Student: The target is immunity protein 53 of a polymorphic toxin system from Actinoplanes, possibly just one domain: MDFPLRELAPALTARARTWQVLGFAWTIGPVRANGDKPVVKAEFESAGLVGDLMIWVSGEAELSTIRLTDDRVVNKHYDLTTVDDLGVLLDELVLLLTDGTVPDAAMVSRYPSHPV

The starting nanobody, numbered sequentially rather than by an antibody scheme, is: DVQLVESGGGLVQPGGSLRLSCAASGRNYRFPLSGWFRQAPGKAREFVVAINLFGTTYDAVSLEGRFTISRDNAKNTVYLQINSLRPEDTAVYYCASSRTLARRKVSAEDLYGYWGQGTLVTVSS

Folding the sequences together gives this model.
């Protein structure tokens, strides 16, 4: 059964006051039918943060944030089964952005400022 | 509000070399994963090579190591060095980038949310 990609926009809208307080808004792209694995992407940008969320119909999801003051990168892979699982993802993001709590199983790294 | 612009394409002779560049423009140019794809006339677009923010590279095995990716984060630019050019390397080359750090299946096009317009490389026979 495919993950309902159209539920991303309502889930983000349900937390609109949170995003307003944090000082950004999401840009949600269209669902892209790309071969047999459609995907949706949403992103946000503020003066101090950039973030990206990709979700495929398989339920695979990738959440990425970059804190621009020190280039801290936080990445987490999710396997979403239900819309409630998306809610958990968004709640973890809110905690990360409000008090710095890194989600369990997330990867933390630093975006290099020099050639690699 | 981010654009990727390829440059460096052109006409080259077999056995020659060429370096392609992909400059990111706009405010939020940080990409944990960047790569190159190519599309020859009449063929599906195919993965060439990718590099992540740690410097780990991923290459298509069929290209025999002739394609080397590198990145210069100070210039927000990703490079593709193509050596020992063959007529079958004739294609439009696209750079692609993702804000997602993935370590598996980096050859999948849908992982990449940002694409350039492409630069044509023609290898004369």
């Amino acid at each position: 059964m495919d993950f309902p990609l159209r539920e991303l926009a309502p889930a983000l809208t349900a937390r609109a006051r949170t995003w307003q307080v944090l000082g950004f808004a999401w840009t949600i792209g269209p669902v892209r039918a790309n071969g047999d694995k459609p995907v949706v992407k949403a992103e946000f940008e503020s003066a101090g943060l950039v973030g990206d969320l990709m979700i495929w119909v398989s339920g695979e999801a990738e959440l990425s944030t970059i804190r621009l003051t020190d280039d801290r990168v936080v990445n987490k892979h999710y396997d979403l089964t239900t819309v409630d699982d998306l809610g958990v993802l968004l709640d973890e993001l809110v905690l990360l952005l409000t008090d710095g709590t890194v989600p369990d199983a997330a990867m933390v790294s630093r975006y290099p400022s020099h050639p690699v | 509000d981010v654009q990727l612009v390829e440059s460096g394409g052109g006409l080259v002779q077999p056995g020659g070399s060429l370096r392609l560049s992909c400059a990111a423009s706009g405010r939020n140019y940080r990409f944990p994963l960047s790569g190159w794809f190519r599309q020859a006339p009449g063929k599906a677009r195919e993965f060439v090579v990718a590099i992540n923010l740690f410097g780990t590279t991923y290459d298509a095995v069929s290209l025999e190591g002739r394609f080397t990716i590198s990145r210069d984060n100070a210039k927000n630019t990703v490079y593709l060095q193509i050596n020992s050019l063959r007529p079958e390397d004739t294609a439009v080359y696209y750079c692609a980038s993702s804000r997602t750090l993935a370590r598996r299946k980096v050859s999948a096009e849908d992982l990449y949310g940002y694409w350039g317009q492409g630069t044509l490389v023609t290898v004369s026979s």

How does it sit?

Tutor: Mostly against the target's strands. Its CDR1 reaches target Glu45, Ile66, Asp71 and Tyr111, CDR2 rests on Val73 and Met107, and CDR3 covers Met54, Trp56 and Glu62. All structures and effects here are computed, and none has been checked by experiment.

Student: What about tyrosine in place of Gly55 in CDR2, with leucine in place of Gly113 in CDR3?

Tutor: That mutant scores about level with the start, which remains the working design. Tyr55 finds no steady partner. Leu113 packs on target Asp52 and Met54, but CDR2 loses contact with target Val73 and Met107, perhaps cancelling any gain.

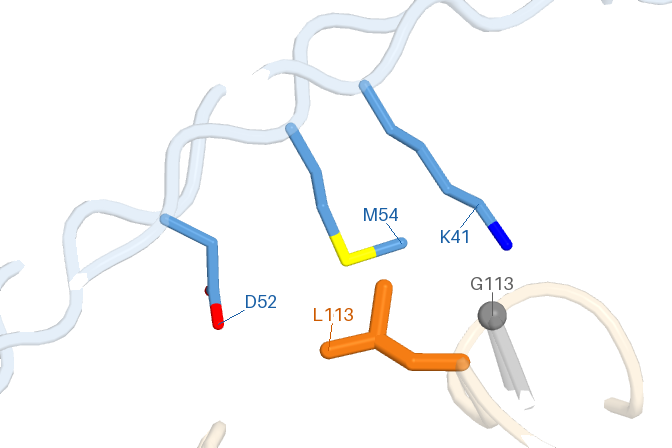
Leucine in place of Gly113 near target Lys41, Asp52 and Met54, with old side chains gray, new ones orange and target residues blue. Only one of the repeated predictions is pictured each time, with dashes for its possible hydrogen bonds; the text goes by what most predictions agree on, which may be fewer bonds.

Student: Arginine in place of Pro32 in CDR1, and isoleucine in place of Phe54 in CDR2?

Tutor: This scores below the start, with no reliable pose. Pro32 only grazes target Tyr111, whereas Phe54 lies on target Met107 and Ser109. Either mutation could be responsible.

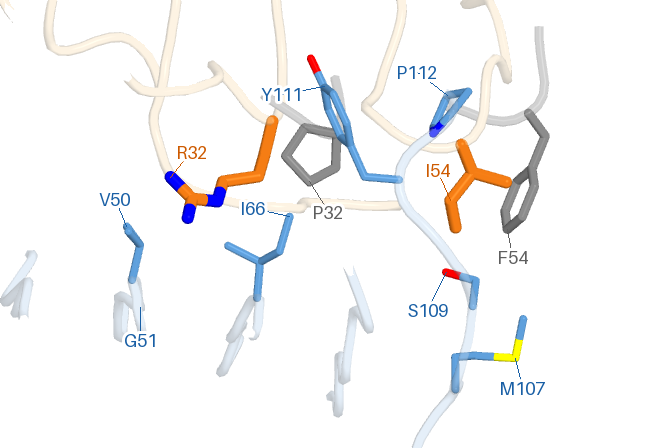
Arginine and isoleucine in place of Pro32 and Phe54, with target Ile66, Met107 and Tyr111.

Student: Valine in place of CDR2's Leu53, plus asparagine in place of CDR3's Tyr114?

Tutor: The pair scores below the start, and its placement is uncertain. Shorter side chains may miss target Val73, which Leu53 touches, and Glu43, which Tyr114 hydrogen-bonds.

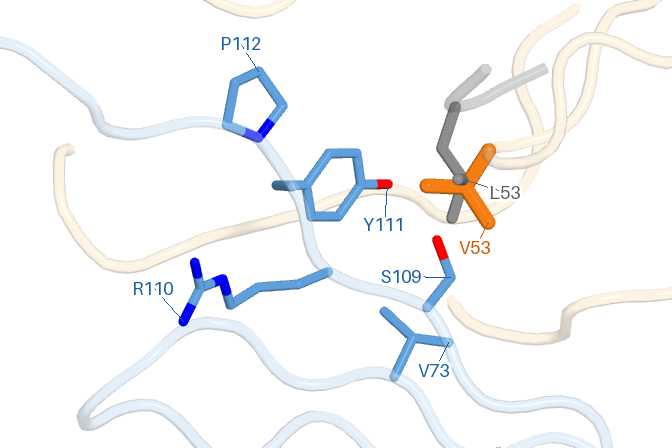
Valine in place of Leu53, near target Val73 and Pro112.

Student: And aspartate alone in place of Pro32?

Tutor: It scores below the start, without a dependable pose. A charge may be unwelcome beside target Tyr111, which would also fit the arginine result.

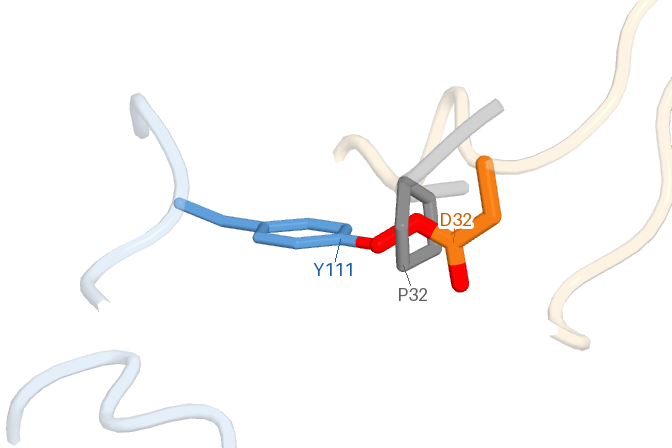
Aspartate in place of Pro32, beside target Tyr111.

Student: Leucine in place of Arg30 in CDR1, with aspartate in place of Glu109 in CDR3?

Tutor: Below the start, with no settled pose. Glu109 merely brushes target Asn34, but Arg30 lies against target Ile66, Leu68 and Tyr111 and pairs with Asp71. Losing that salt bridge is the likelier cause, though untested alone.

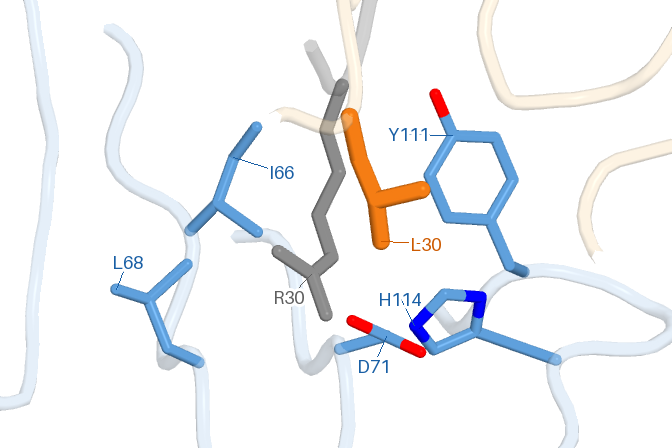
Leucine in place of Arg30, among target Ile66, Leu68, Asp71 and Tyr111.

Student: Within CDR3, glycine in place of Ser107 and serine in place of Asp110?

Tutor: The score is essentially unchanged, so the start stays. Neither residue at 107 makes lasting contact. Ser110 keeps aspartate's hydrogen bond to target Trp56 and also reaches Asp36 and Val39, so negative charge seems dispensable there.

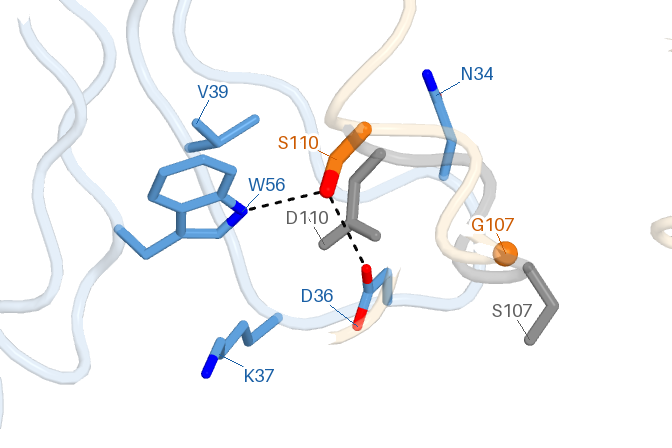
Glycine and serine in place of Ser107 and Asp110, near target Asp36, Val39 and Trp56.

Student: Methionine in place of Arg30, and tyrosine in place of CDR3's Leu101?

Tutor: This mutant scores below the start and cannot be placed confidently. Methionine, like leucine, cannot form a salt bridge with target Asp71, but tyrosine might also crowd target Asn75, where Leu101 rests.

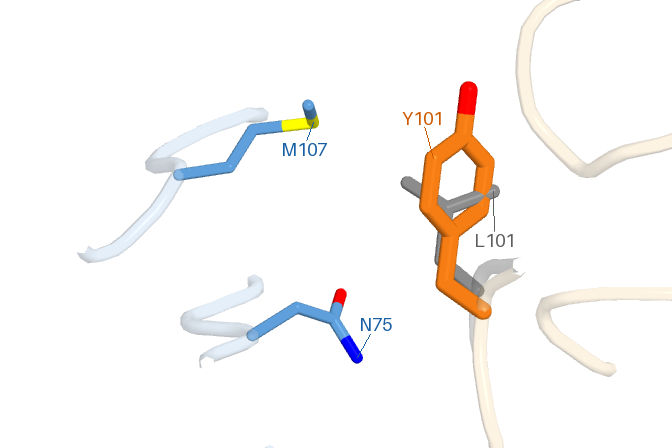
Tyrosine in place of Leu101, laid onto the earlier design's pose, near target Asn75 and Met107.

Student: Serine in place of Arg99 and arginine in place of Tyr114, both in CDR3?

Tutor: Together they score below the start, leaving the pose unresolved. Arg99 normally touches target Val50, and Tyr114 bonds to Glu43. Arginine could in principle pair with that glutamate, but nothing shows it does.

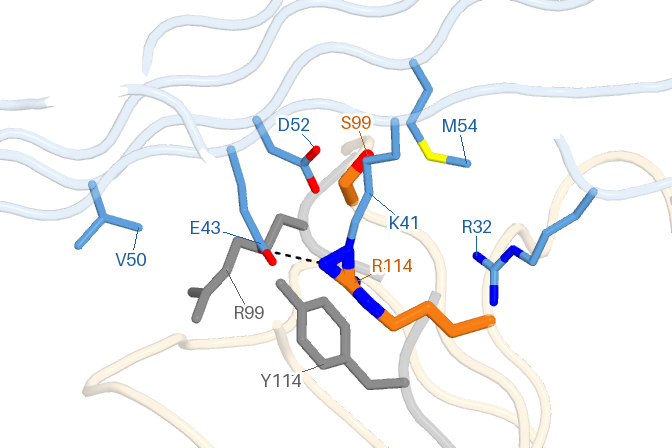
Serine and arginine in place of Arg99 and Tyr114, near target Glu43 and Val50.

Student: Leucine in place of Pro32, with proline in place of Asp110?

Tutor: This scores above the start and becomes the working design. Leu32 settles against target Ile66, Val73 and Tyr111, a hydrophobic patch that plausibly suits it better than either charged residue. Pro110 trades the bond to target Trp56 for packing on Arg32, Asn34 and Val39. The credit cannot be divided.

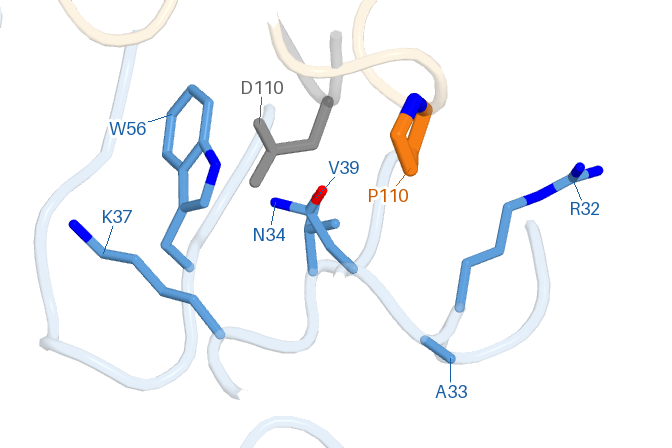
Proline in place of Asp110, with target Arg32, Asn34, Val39 and Trp56.

Student: Glutamate in place of Leu111 in CDR3?

Tutor: It scores far below the working design, with no trustworthy pose. Leu111 covers target Met54 and Trp56 while its backbone bonds to Lys41. Burying a carboxylate against those nonpolar side chains is probably costly.

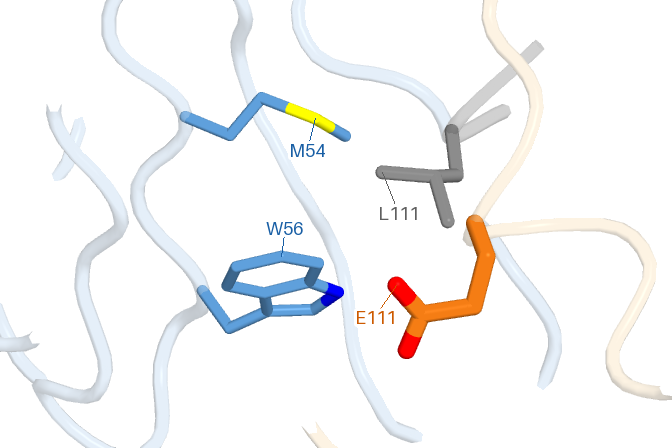
Glutamate in place of Leu111, by target Met54 and Trp56.

Student: Isoleucine in place of CDR3's Arg104, and glutamate in place of Tyr114?

Tutor: That scores below the working design. Arg104's salt bridge to target Glu60 and hydrogen bond to His77 give way to simple packing on Glu60. Glu114 loses tyrosine's bond to target Glu43, which may repel it.

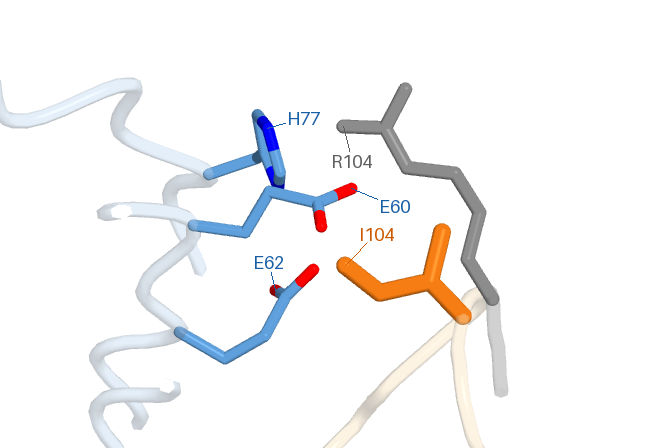
Isoleucine in place of Arg104, near target Glu60, Glu62 and His77.

Student: Phenylalanine in place of Asn28 in CDR1, and tyrosine in place of Thr100 in CDR3?

Tutor: Far below the working design, and no convincing pose emerges. Asn28 hydrogen-bonds to target Glu45, and Thr100 to Asp52. Bulky rings may not fit where these small polar residues sit, though either could be the problem.

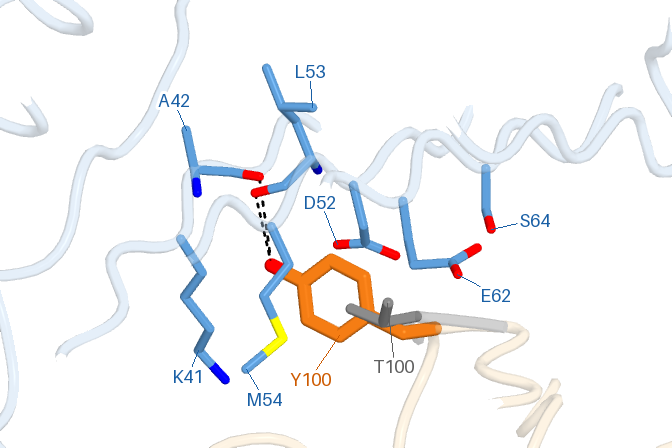
Tyrosine in place of Thr100, among target Asp52, Met54 and Glu62.

Student: Arginine in place of Gly113, with asparagine in place of Tyr114?

Tutor: The mutant scores below the working design. Where glycine only skims target Lys41, Arg113 forms a salt bridge with Glu43, but Asn114 loses its hold on that glutamate. Every mutant lacking Tyr114 has scored lower, though each carries another mutation.

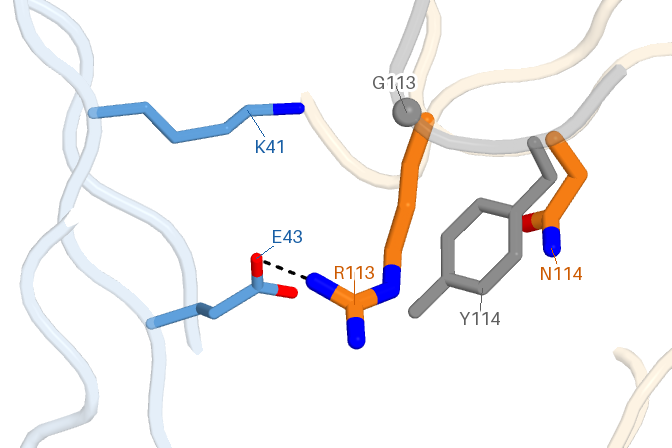
Arginine and asparagine in place of Gly113 and Tyr114, near target Lys41 and Glu43.

Student: Glutamine in place of Ala108 in CDR3?

Tutor: It scores far above the working design and takes over that role. Alanine hardly reaches target Asn34, while glutamine's longer side chain hydrogen-bonds to both Asn34 and Trp56. This lone mutation earns the credit, probably by tying a target loop and strand to CDR3.

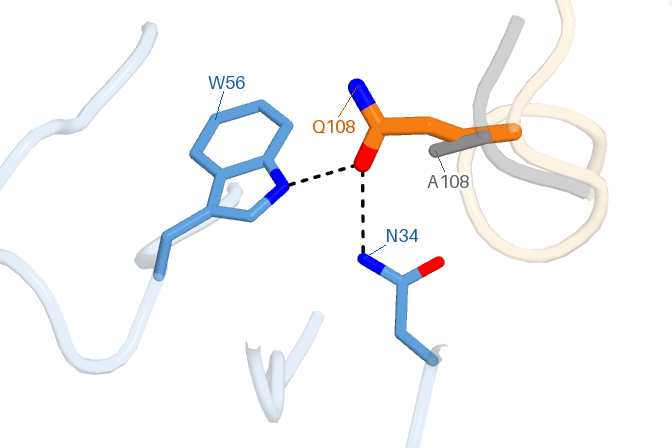
Glutamine in place of Ala108, with target Asn34 and Trp56.

Student: Lysine in place of Leu111?

Tutor: That scores far below the new working design. Lys111 still lies on target Met54 and Trp56 and even pairs with Glu62, but the backbone bond to Lys41 goes, and the binder's Asn28 leaves target Glu45 and Val50. With both charges faring badly, this position seems to need a hydrophobic residue.

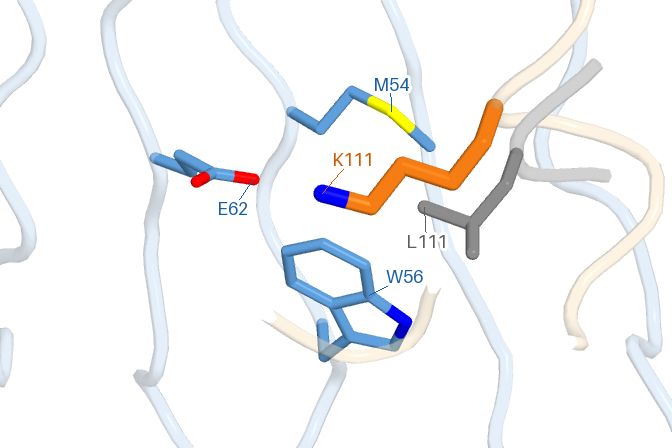
Lysine in place of Leu111, near target Met54, Trp56 and Glu62.

Student: In CDR3, arginine in place of Ala102 and aspartate in place of Lys105?

Tutor: The pair scores above the working design and is carried forward. Ala102 has no steady partner, whereas Arg102 rests on target Trp56 and forms salt bridges with Glu60 and Glu62. Asp105 turns a like-charge encounter with target Lys37 into a salt bridge. Those attractions apparently outweigh Arg102's closeness to Lys37 and Asp105's to Glu60, though neither mutation is tested alone.

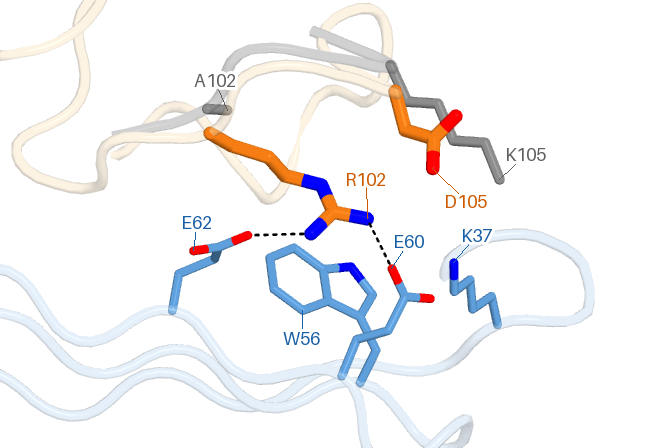
Arginine and aspartate in place of Ala102 and Lys105, among target Lys37, Trp56, Glu60 and Glu62.

Student: Glycine in place of Asp105, and arginine in place of Pro110?

Tutor: This scores far below the working design. Gly105 gives up the salt bridge to target Lys37. Arg110 keeps proline's packing partners but brings positive charge beside target Arg32, and the binder's Arg102 loses its bridge to Glu62. Both mutations may contribute.

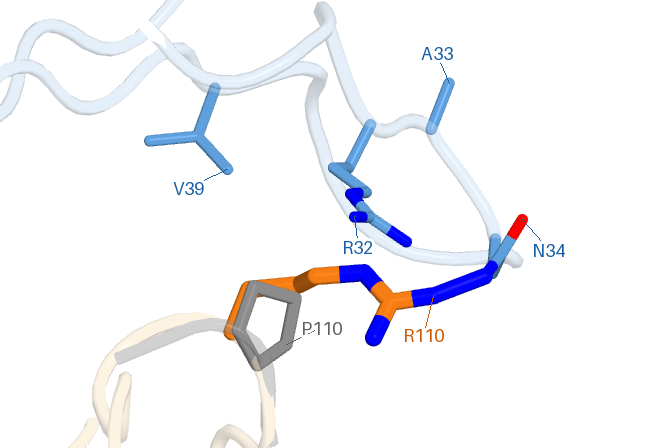
Arginine in place of Pro110, near target Arg32, Asn34 and Val39.

Student: Which design comes out best overall?

Tutor: The one carrying Leu32, Arg102, Asp105, Gln108 and Pro110, which scores far above the start with a confidently predicted interface: DVQLVESGGGLVQPGGSLRLSCAASGRNYRFLLSGWFRQAPGKAREFVVAINLFGTTYDAVSLEGRFTISRDNAKNTVYLQINSLRPEDTAVYYCASSRTLRRRDVSQEPLYGYWGQGTLVTVSS

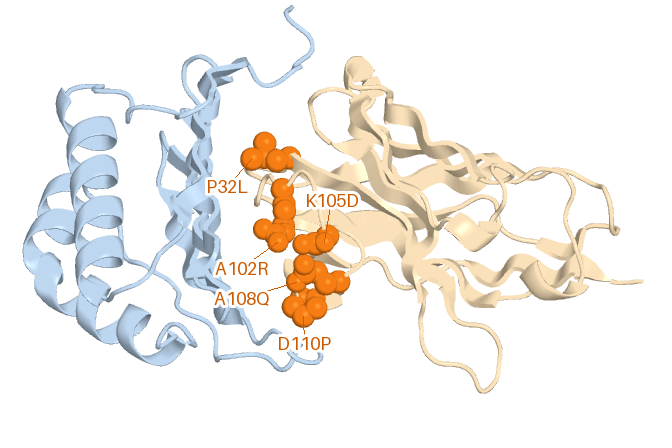
The final complex, target pale blue and binder pale orange, with side chains that differ from the start as orange spheres.

Student: So what does this target want from a binder?

Tutor: The predictions favor hydrophobic side chains on its nonpolar patches: Leu111 on target Met54 and Trp56, and Leu32 on target Ile66, Val73 and Tyr111, with the binder's Leu53 and Phe54 packing nearby. They clearly favor glutamine at 108, bonding to target Asn34 and Trp56.

Evidence from paired mutations supports matched charges: Arg30 with target Asp71, Arg102 and Arg104 with target Glu60, and Asp105 with target Lys37. It also favors compact Pro110, and hydrogen bonds from Asn28, Thr100 and Tyr114 to the target's acidic residues.

The predictions argue against charge at binder positions 32 and 111 and, more tentatively, against arginine at 110 or large rings at 28 and 100. A new salt bridge does not help the score reliably when existing contacts are lost with it.